Interviewer: What surface of the target does this binder cover?

Designer: Mostly one face of a helix, plus a neighbouring strand and loop, on a signal transducing protein from Flavobacteriia. The binder is an antibody Fv. All structures and binding changes here come from computation, not laboratory measurement.

Interviewer: The target sequence is: MKKEHENLKFVTLETFSNLWTAEVVKNRLMEEGIRAHIANPYVNYSFGPTVLEGFRLQVEQDQFLKALNIYKNTLQD

The starting heavy and light chains are: VH: QVQLQESGAGLVKPSETLSLTCGVAGGILPGFWESWIRQPPGKGLEWIGEINEEGTTNYNPSLKSRVTISVDTSKSQFSLKLSSVTAADTAVYYCARTLHTYSSYGLVLYWGQGTLVTVSS VL: DIQMTQSPSILSASVGDRVTITCRASQSIGKNLAWYQQKPGKAPTLVIYDTSNKMSGVPSRFSGTESGTEFTLTISSLQPDDFATYYCQQTYSYPLTFGQGTKLEIK

Structure prediction before any mutation:
Amino acid sequence: MKKEHENLKFVTLETFSNLWTAEVVKNRLMEEGIRAHIANPYVNYSFGPTVLEGFRLQVEQDQFLKALNIYKNTLQD
Amino acid sequence: QVQLQESGAGLVKPSETLSLTCGVAGGILPGFWESWIRQPPGKGLEWIGEINEEGTTNYNPSLKSRVTISVDTSKSQFSLKLSSVTAADTAVYYCARTLHTYSSYGLVLYWGQGTLVTVSS
Amino acid sequence: DIQMTQSPSILSASVGDRVTITCRASQSIGKNLAWYQQKPGKAPTLVIYDTSNKMSGVPSRFSGTESGTEFTLTISSLQPDDFATYYCQQTYSYPLTFGQGTKLEIK
């Protein structure tokens, strides 16, 4: 491909309410060669007790469709 | 799951402005582009343009002089305004979410259900 | 602009038939071609991306191939659910462009 992007981005595949579930899916994706990480929502403590927006499982933009298909196939089990 | 829903007036008078809003369940997220695509009755698909969470837009050159797409991330909404409409602008209008990758542009991942806009006196 | 030309415009076929739908790009686009299925009164849905990669839930009877600038969607044994209009789209450059569509009808 001719056009080079400036930087690859991580994009949200799914937001989980449970860290354990997010880690299981992340590990499954990484077994398939997907670069993935979980973004931590607790960086802002100014609102009192920790406010959890959920655990964002993010994957590299170029791998999004492969990751989405792996994730959706897992849900169909 | 991402769900997109179009809303707005279904009838617009010639020479006036077509205005639509798309609500995005799940919110407007970095890394994706929110798009408008239209389909005249019984015809094919035409990409109108897109916007991202930062407000950056790309428009179809064939429509660029008449199109404005806007985003309001706090309301999880984005909008289309198409000015100076004629009967040729009668179509089903879809809002959609597209993905751009290193090697690929404009893959349409999710589509709204579509809304018919008729341009008529 | 990259023009995408689909053929045929209308394809009549029976359940169980093998059918092919073609899409030709006006210039080289590599493998940057997607296929969408649209049923009457519904929005299109993504079926295949990057020429041959099926989305989750797409039946194994669907496949995509290419030769040069000609791309083919094949359905190996039509089922009732497959009667729809199919669109190709190049994913190579702006502006995004679609083929004119192929309506797959029951014979």

Where do they meet the target?

Designer: Numbering each chain sequentially, heavy Phe32, Leu99, Leu107 and Leu109 and light Tyr49 and Met55 gather around target Phe64 and Leu65. The heavy CDR3 backbone hydrogen-bonds to target Gln61 and Asp62, while light CDR2 reaches target Asn69 and Asn73.

Interviewer: Would heavy Y102S make it bind any differently?

Designer: Yes, more strongly, by prediction. Tyr102, in heavy CDR3, rests against target Glu4 and His5 and bonds to Asp62 through its backbone. Serine gives up that packing but adds a side-chain hydrogen bond to Asp62, and light Ser56 gains contact with target Lys72. A short hydroxyl side chain seems well placed for the carboxylate. This variant becomes the incumbent, the design that edits build on.

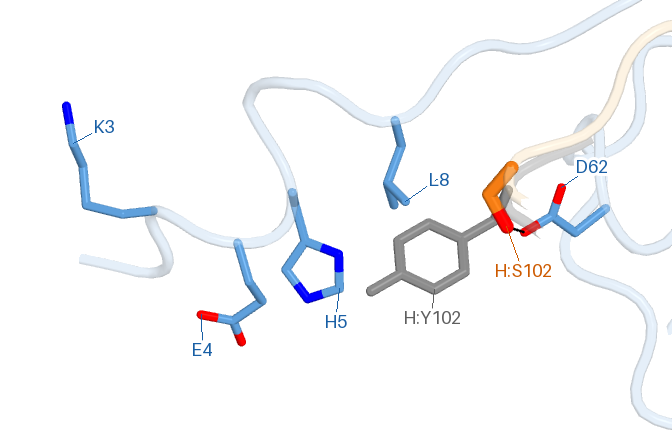
Heavy Y102S, old side chain gray and new orange, with target Glu4, His5 and Asp62 in blue. Dashes in these pictures mark polar contacts in a single prediction; only those that persist from model to model count as bonds in the text.

Interviewer: True or false: heavy L109D with light Y49R would outperform the incumbent.

Designer: False, it is predicted to fall far behind. In the incumbent, heavy Leu109 lies against target Phe64 and Leu65, and Tyr49, in the light framework, also meets Leu65. The variant has no reliable placement. Burying charges against hydrophobic side chains is probably costly, though neither edit is isolated.

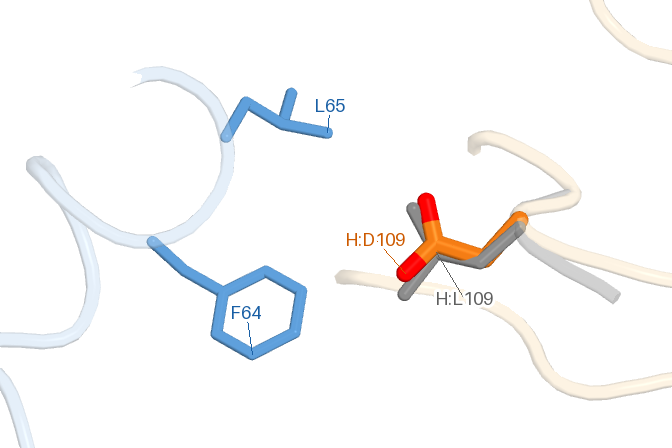
Heavy L109D, overlaid on the incumbent's pose, with target Phe64 and Leu65.

Interviewer: Choose a label for light S56G: beneficial, detrimental or neutral.

Designer: Detrimental, as computed. Light Ser56 touches target Asn69 and Lys72 and hydrogen-bonds to Asn73. Glycine loses all that, keeping only the backbone bond to Asn69. The small polar side chain appears to help hold light CDR2 against the helix.

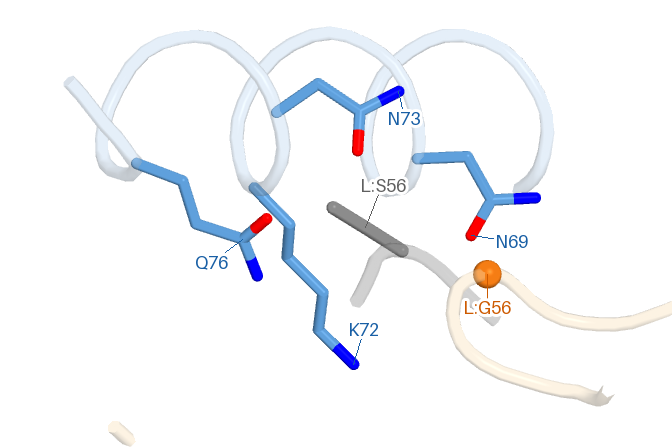
Light S56G beside target Asn69, Lys72 and Asn73.

Interviewer: Any binding benefit from heavy S102Y with light S56L?

Designer: None, it's a large predicted liability. The variant's position is too uncertain to read contacts from, but the edits replace the serines bonding to target Asp62 and Asn73. Tyrosine undoes the earlier gain, and leucine, bulkier and without a hydroxyl, probably adds to the loss.

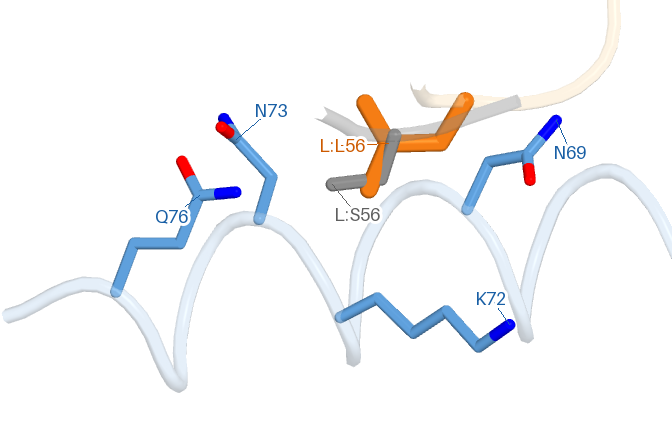
Light S56L with target Asn69, Lys72 and Asn73.

Interviewer: Would heavy Y110F with light Y49N change binding?

Designer: Yes, it is expected to weaken. Heavy Tyr110, in CDR3, only grazes target Leu68, and phenylalanine finds no lasting contact. Light Asn49 still meets target Leu65, and heavy Gln1 gains a hydrogen bond to target Lys72. These contacts don't clearly explain the loss, though a small amide may cover leucine less well than a ring.

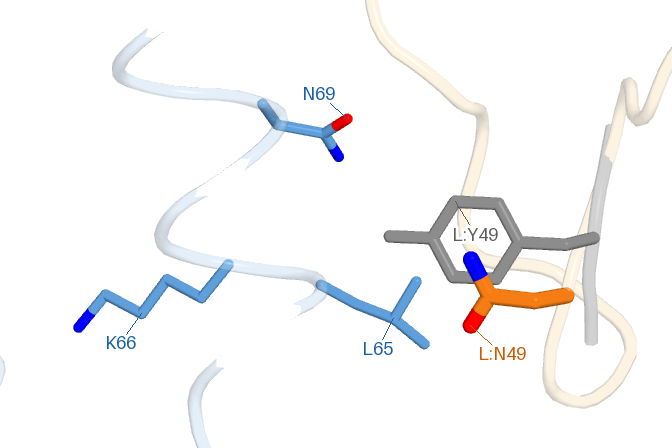
Light Y49N near target Leu65, Lys66 and Asn69.

Interviewer: True or false: heavy L99W would beat the incumbent.

Designer: False, its modelled binding is much weaker. Heavy Leu99 sits against target Phe64 and Leu65. Tryptophan keeps both and reaches Gln61 too, so lost contact isn't the explanation. I suspect the large indole crowds the centre of the interface.

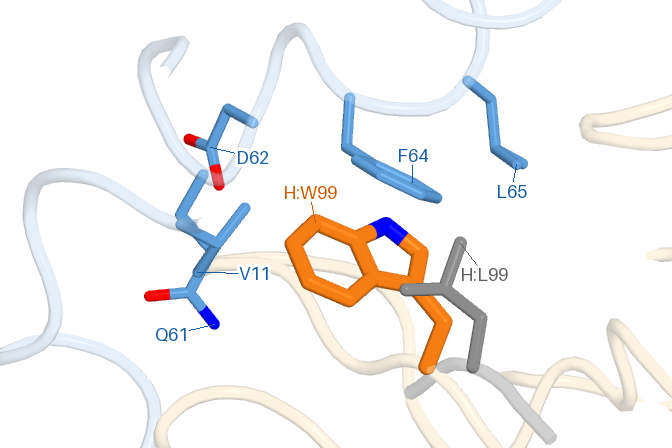
Heavy L99W with target Gln61, Phe64 and Leu65.

Interviewer: Is heavy L29Q/L109I beneficial, detrimental or neutral?

Designer: Neutral, in the prediction. Leu29, in heavy CDR1, leans on target Thr12, whereas glutamine merely brushes Thr12 and Arg56. Heavy Ile109 keeps target Phe64 but loses Leu65. Staying hydrophobic there may be enough, although the edits could offset each other. The incumbent stays.

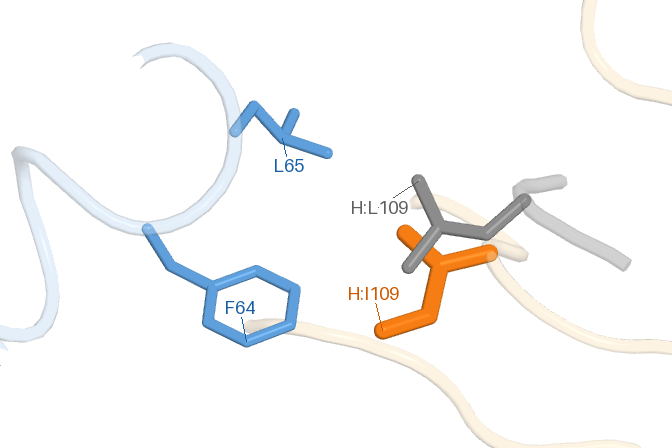
Heavy L109I beside target Phe64 and Leu65.

Interviewer: Any benefit from heavy W33Y/S102G?

Designer: None, the pair is predicted to hurt. Neither tryptophan nor tyrosine at heavy 33 contacts the target consistently. Heavy Gly102 retains the backbone bond to target Asp62 but loses the side-chain one. That suggests serine offers more than smallness, though an indirect effect of W33Y remains possible.

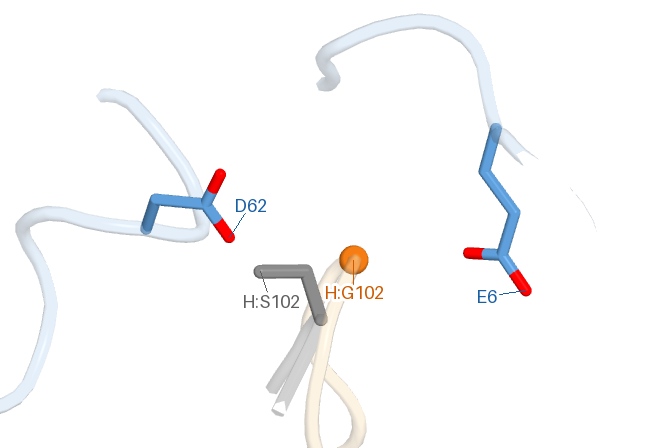
Heavy S102G with target Glu6 and Asp62.

Interviewer: Would heavy S102Y with light G30S bind any differently?

Designer: Yes, more weakly, as modelled. Position 30, in light CDR1, makes no steady contact before or after. Heavy Tyr102 holds target Asp62 by the backbone alone, so the missing serine hydrogen bond is again the likely cause.

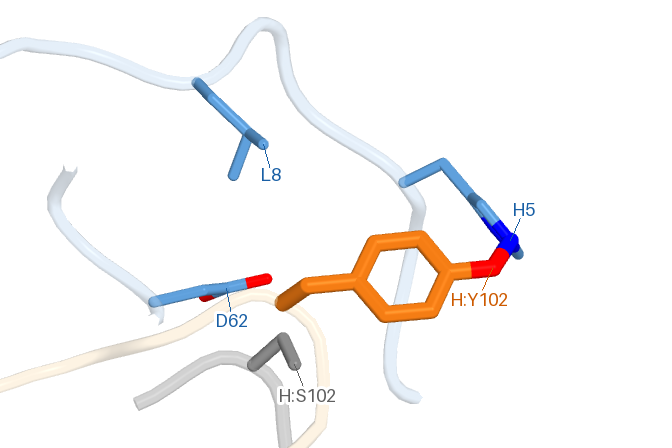
Heavy S102Y near target His5, Leu8 and Asp62.

Interviewer: True or false: heavy P30I with light Y49I would come out ahead.

Designer: False, it is expected to underperform. Proline and isoleucine at heavy 30 both just skim target Val11. Light Ile49 still touches target Leu65, but heavy Leu107 no longer does. Perhaps the tyrosine ring helps organise its neighbours, or perhaps losing proline loosens heavy CDR1.

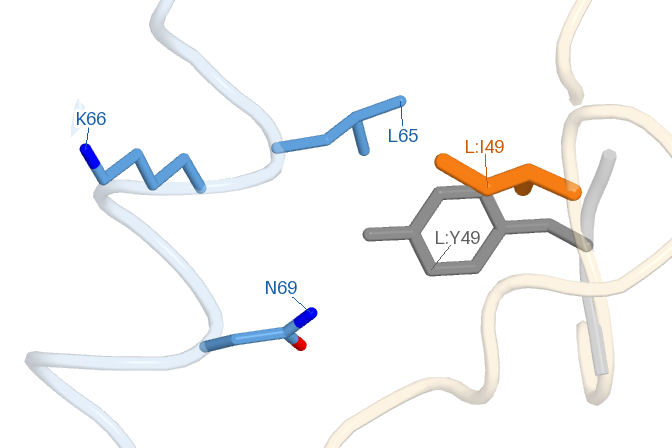
Light Y49I with target Leu65, Lys66 and Asn69.

Interviewer: Which label fits heavy F32V with light Y49L: beneficial, detrimental or neutral?

Designer: Strongly detrimental, by prediction. Phe32, in heavy CDR1, bridges target Val11 on the strand and Phe64 on the helix. Valine is plausibly too short for that, but light Tyr49's ring is gone too, and no dependable arrangement emerges to show the new contacts.

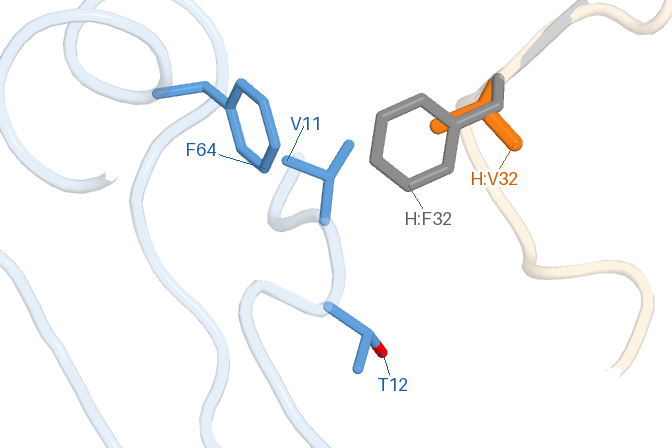
Heavy F32V, overlaid on the incumbent's pose, with target Val11, Thr12 and Phe64.

Interviewer: Any gain from heavy F32T with light M55S?

Designer: None, computed binding drops sharply. Small polar residues replace both that bridging ring and the light CDR2 methionine lying on target Leu65, and the binder's placement becomes uncertain. Both rounds that remove heavy Phe32 fare very badly, which implicates it without isolating it.

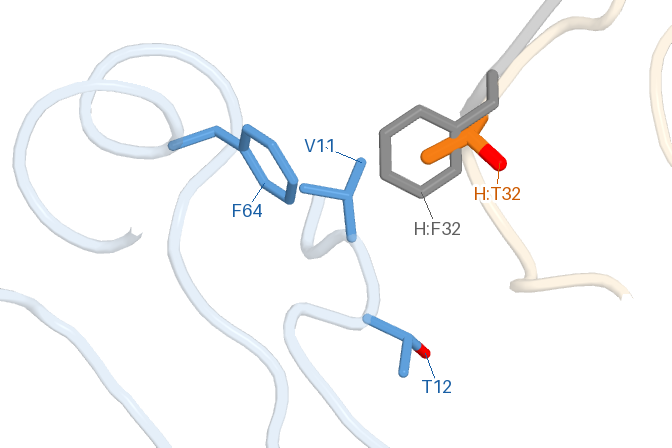
Heavy F32T beside target Val11, Thr12 and Phe64.

Interviewer: Would heavy L99I/L109F alter binding?

Designer: Yes, it is predicted to strengthen. Both positions keep target Phe64 and Leu65, heavy Phe109 extends to target Leu68, and light Met55 picks up target Asn69. A compact branched side chain paired with a ring may fit this hydrophobic face more closely. Both edits join heavy Ser102 in the incumbent.

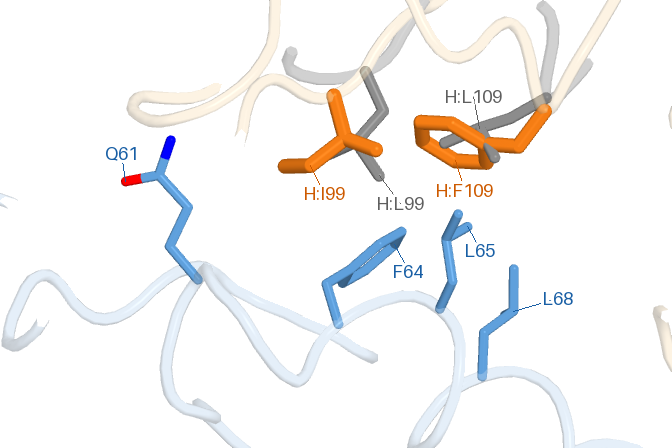
Heavy L99I/L109F with target Phe64, Leu65 and Leu68.

Interviewer: True or false: heavy H100N/L107I would outperform that incumbent.

Designer: True, its modelled binding is stronger. Heavy Asn100 keeps histidine's backbone bond to target Gln61, and heavy Ile107 meets target Leu65 as leucine does. What's new is heavy Ile99 touching Gln61, so the loop may settle more snugly. Neither edit can claim that alone, and both carry forward.

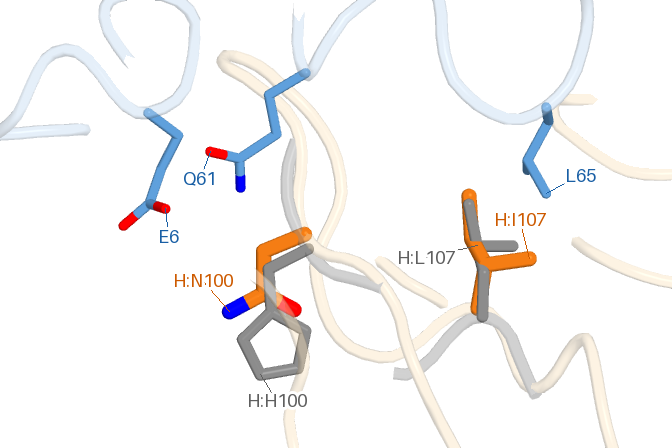
Heavy H100N/L107I near target Glu6, Gln61 and Leu65.

Interviewer: Beneficial, detrimental or neutral for heavy I99L/S102Y?

Designer: Detrimental, the prediction says. Both positions return to their starting residues. Heavy Leu99 keeps target Phe64 and Leu65 but loses Gln61, while heavy Tyr102 lacks the side-chain bond to target Asp62. Tyrosine is already disfavoured, so leucine's share is unclear.

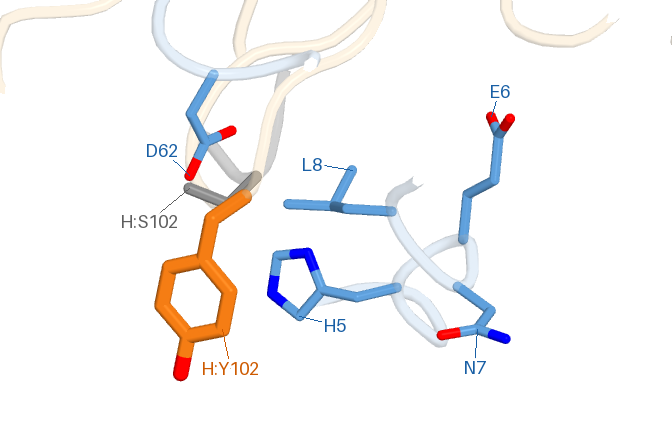
Heavy S102Y with target His5, Glu6 and Asp62.

Interviewer: Which design is best overall?

Designer: The one carrying heavy L99I/H100N/Y102S/L107I/L109F, with the light chain unchanged. It is predicted to bind far better than the start, with moderate confidence in its interface.

Its sequences are: VH: QVQLQESGAGLVKPSETLSLTCGVAGGILPGFWESWIRQPPGKGLEWIGEINEEGTTNYNPSLKSRVTISVDTSKSQFSLKLSSVTAADTAVYYCARTINTSSSYGIVFYWGQGTLVTVSS VL: DIQMTQSPSILSASVGDRVTITCRASQSIGKNLAWYQQKPGKAPTLVIYDTSNKMSGVPSRFSGTESGTEFTLTISSLQPDDFATYYCQQTYSYPLTFGQGTKLEIK

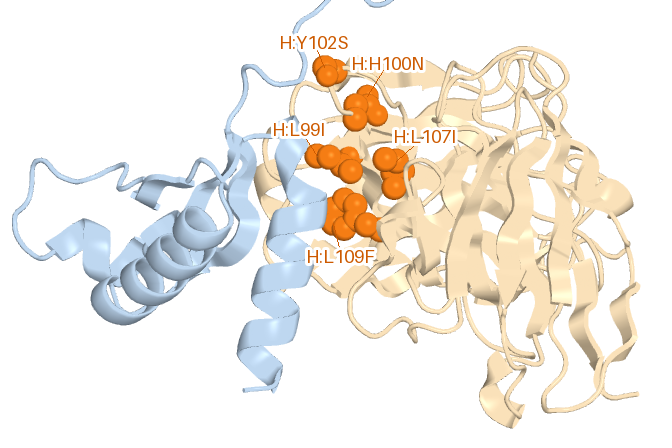
The whole final complex, target pale blue and binder pale orange, with side chains that differ from the start as orange spheres.

Interviewer: So what does this target want from a binder?

Designer: The predictions favour well-fitted hydrophobic cover over target Phe64 and Leu65: phenylalanine at heavy 32 and 109, isoleucine at heavy 99 and 107, and tyrosine at light 49. Those preferences come from paired edits, so treat them as a set. On either side they favour serines, heavy Ser102 bonding to target Asp62 and light Ser56 to target Asn73, alongside backbone bonds to target Gln61, Asp62 and Asn69.

They argue against charged or small polar residues over the hydrophobic patch, tryptophan at heavy 99, removing the rings at heavy 32 and light 49, and trading either serine for glycine or something bulky.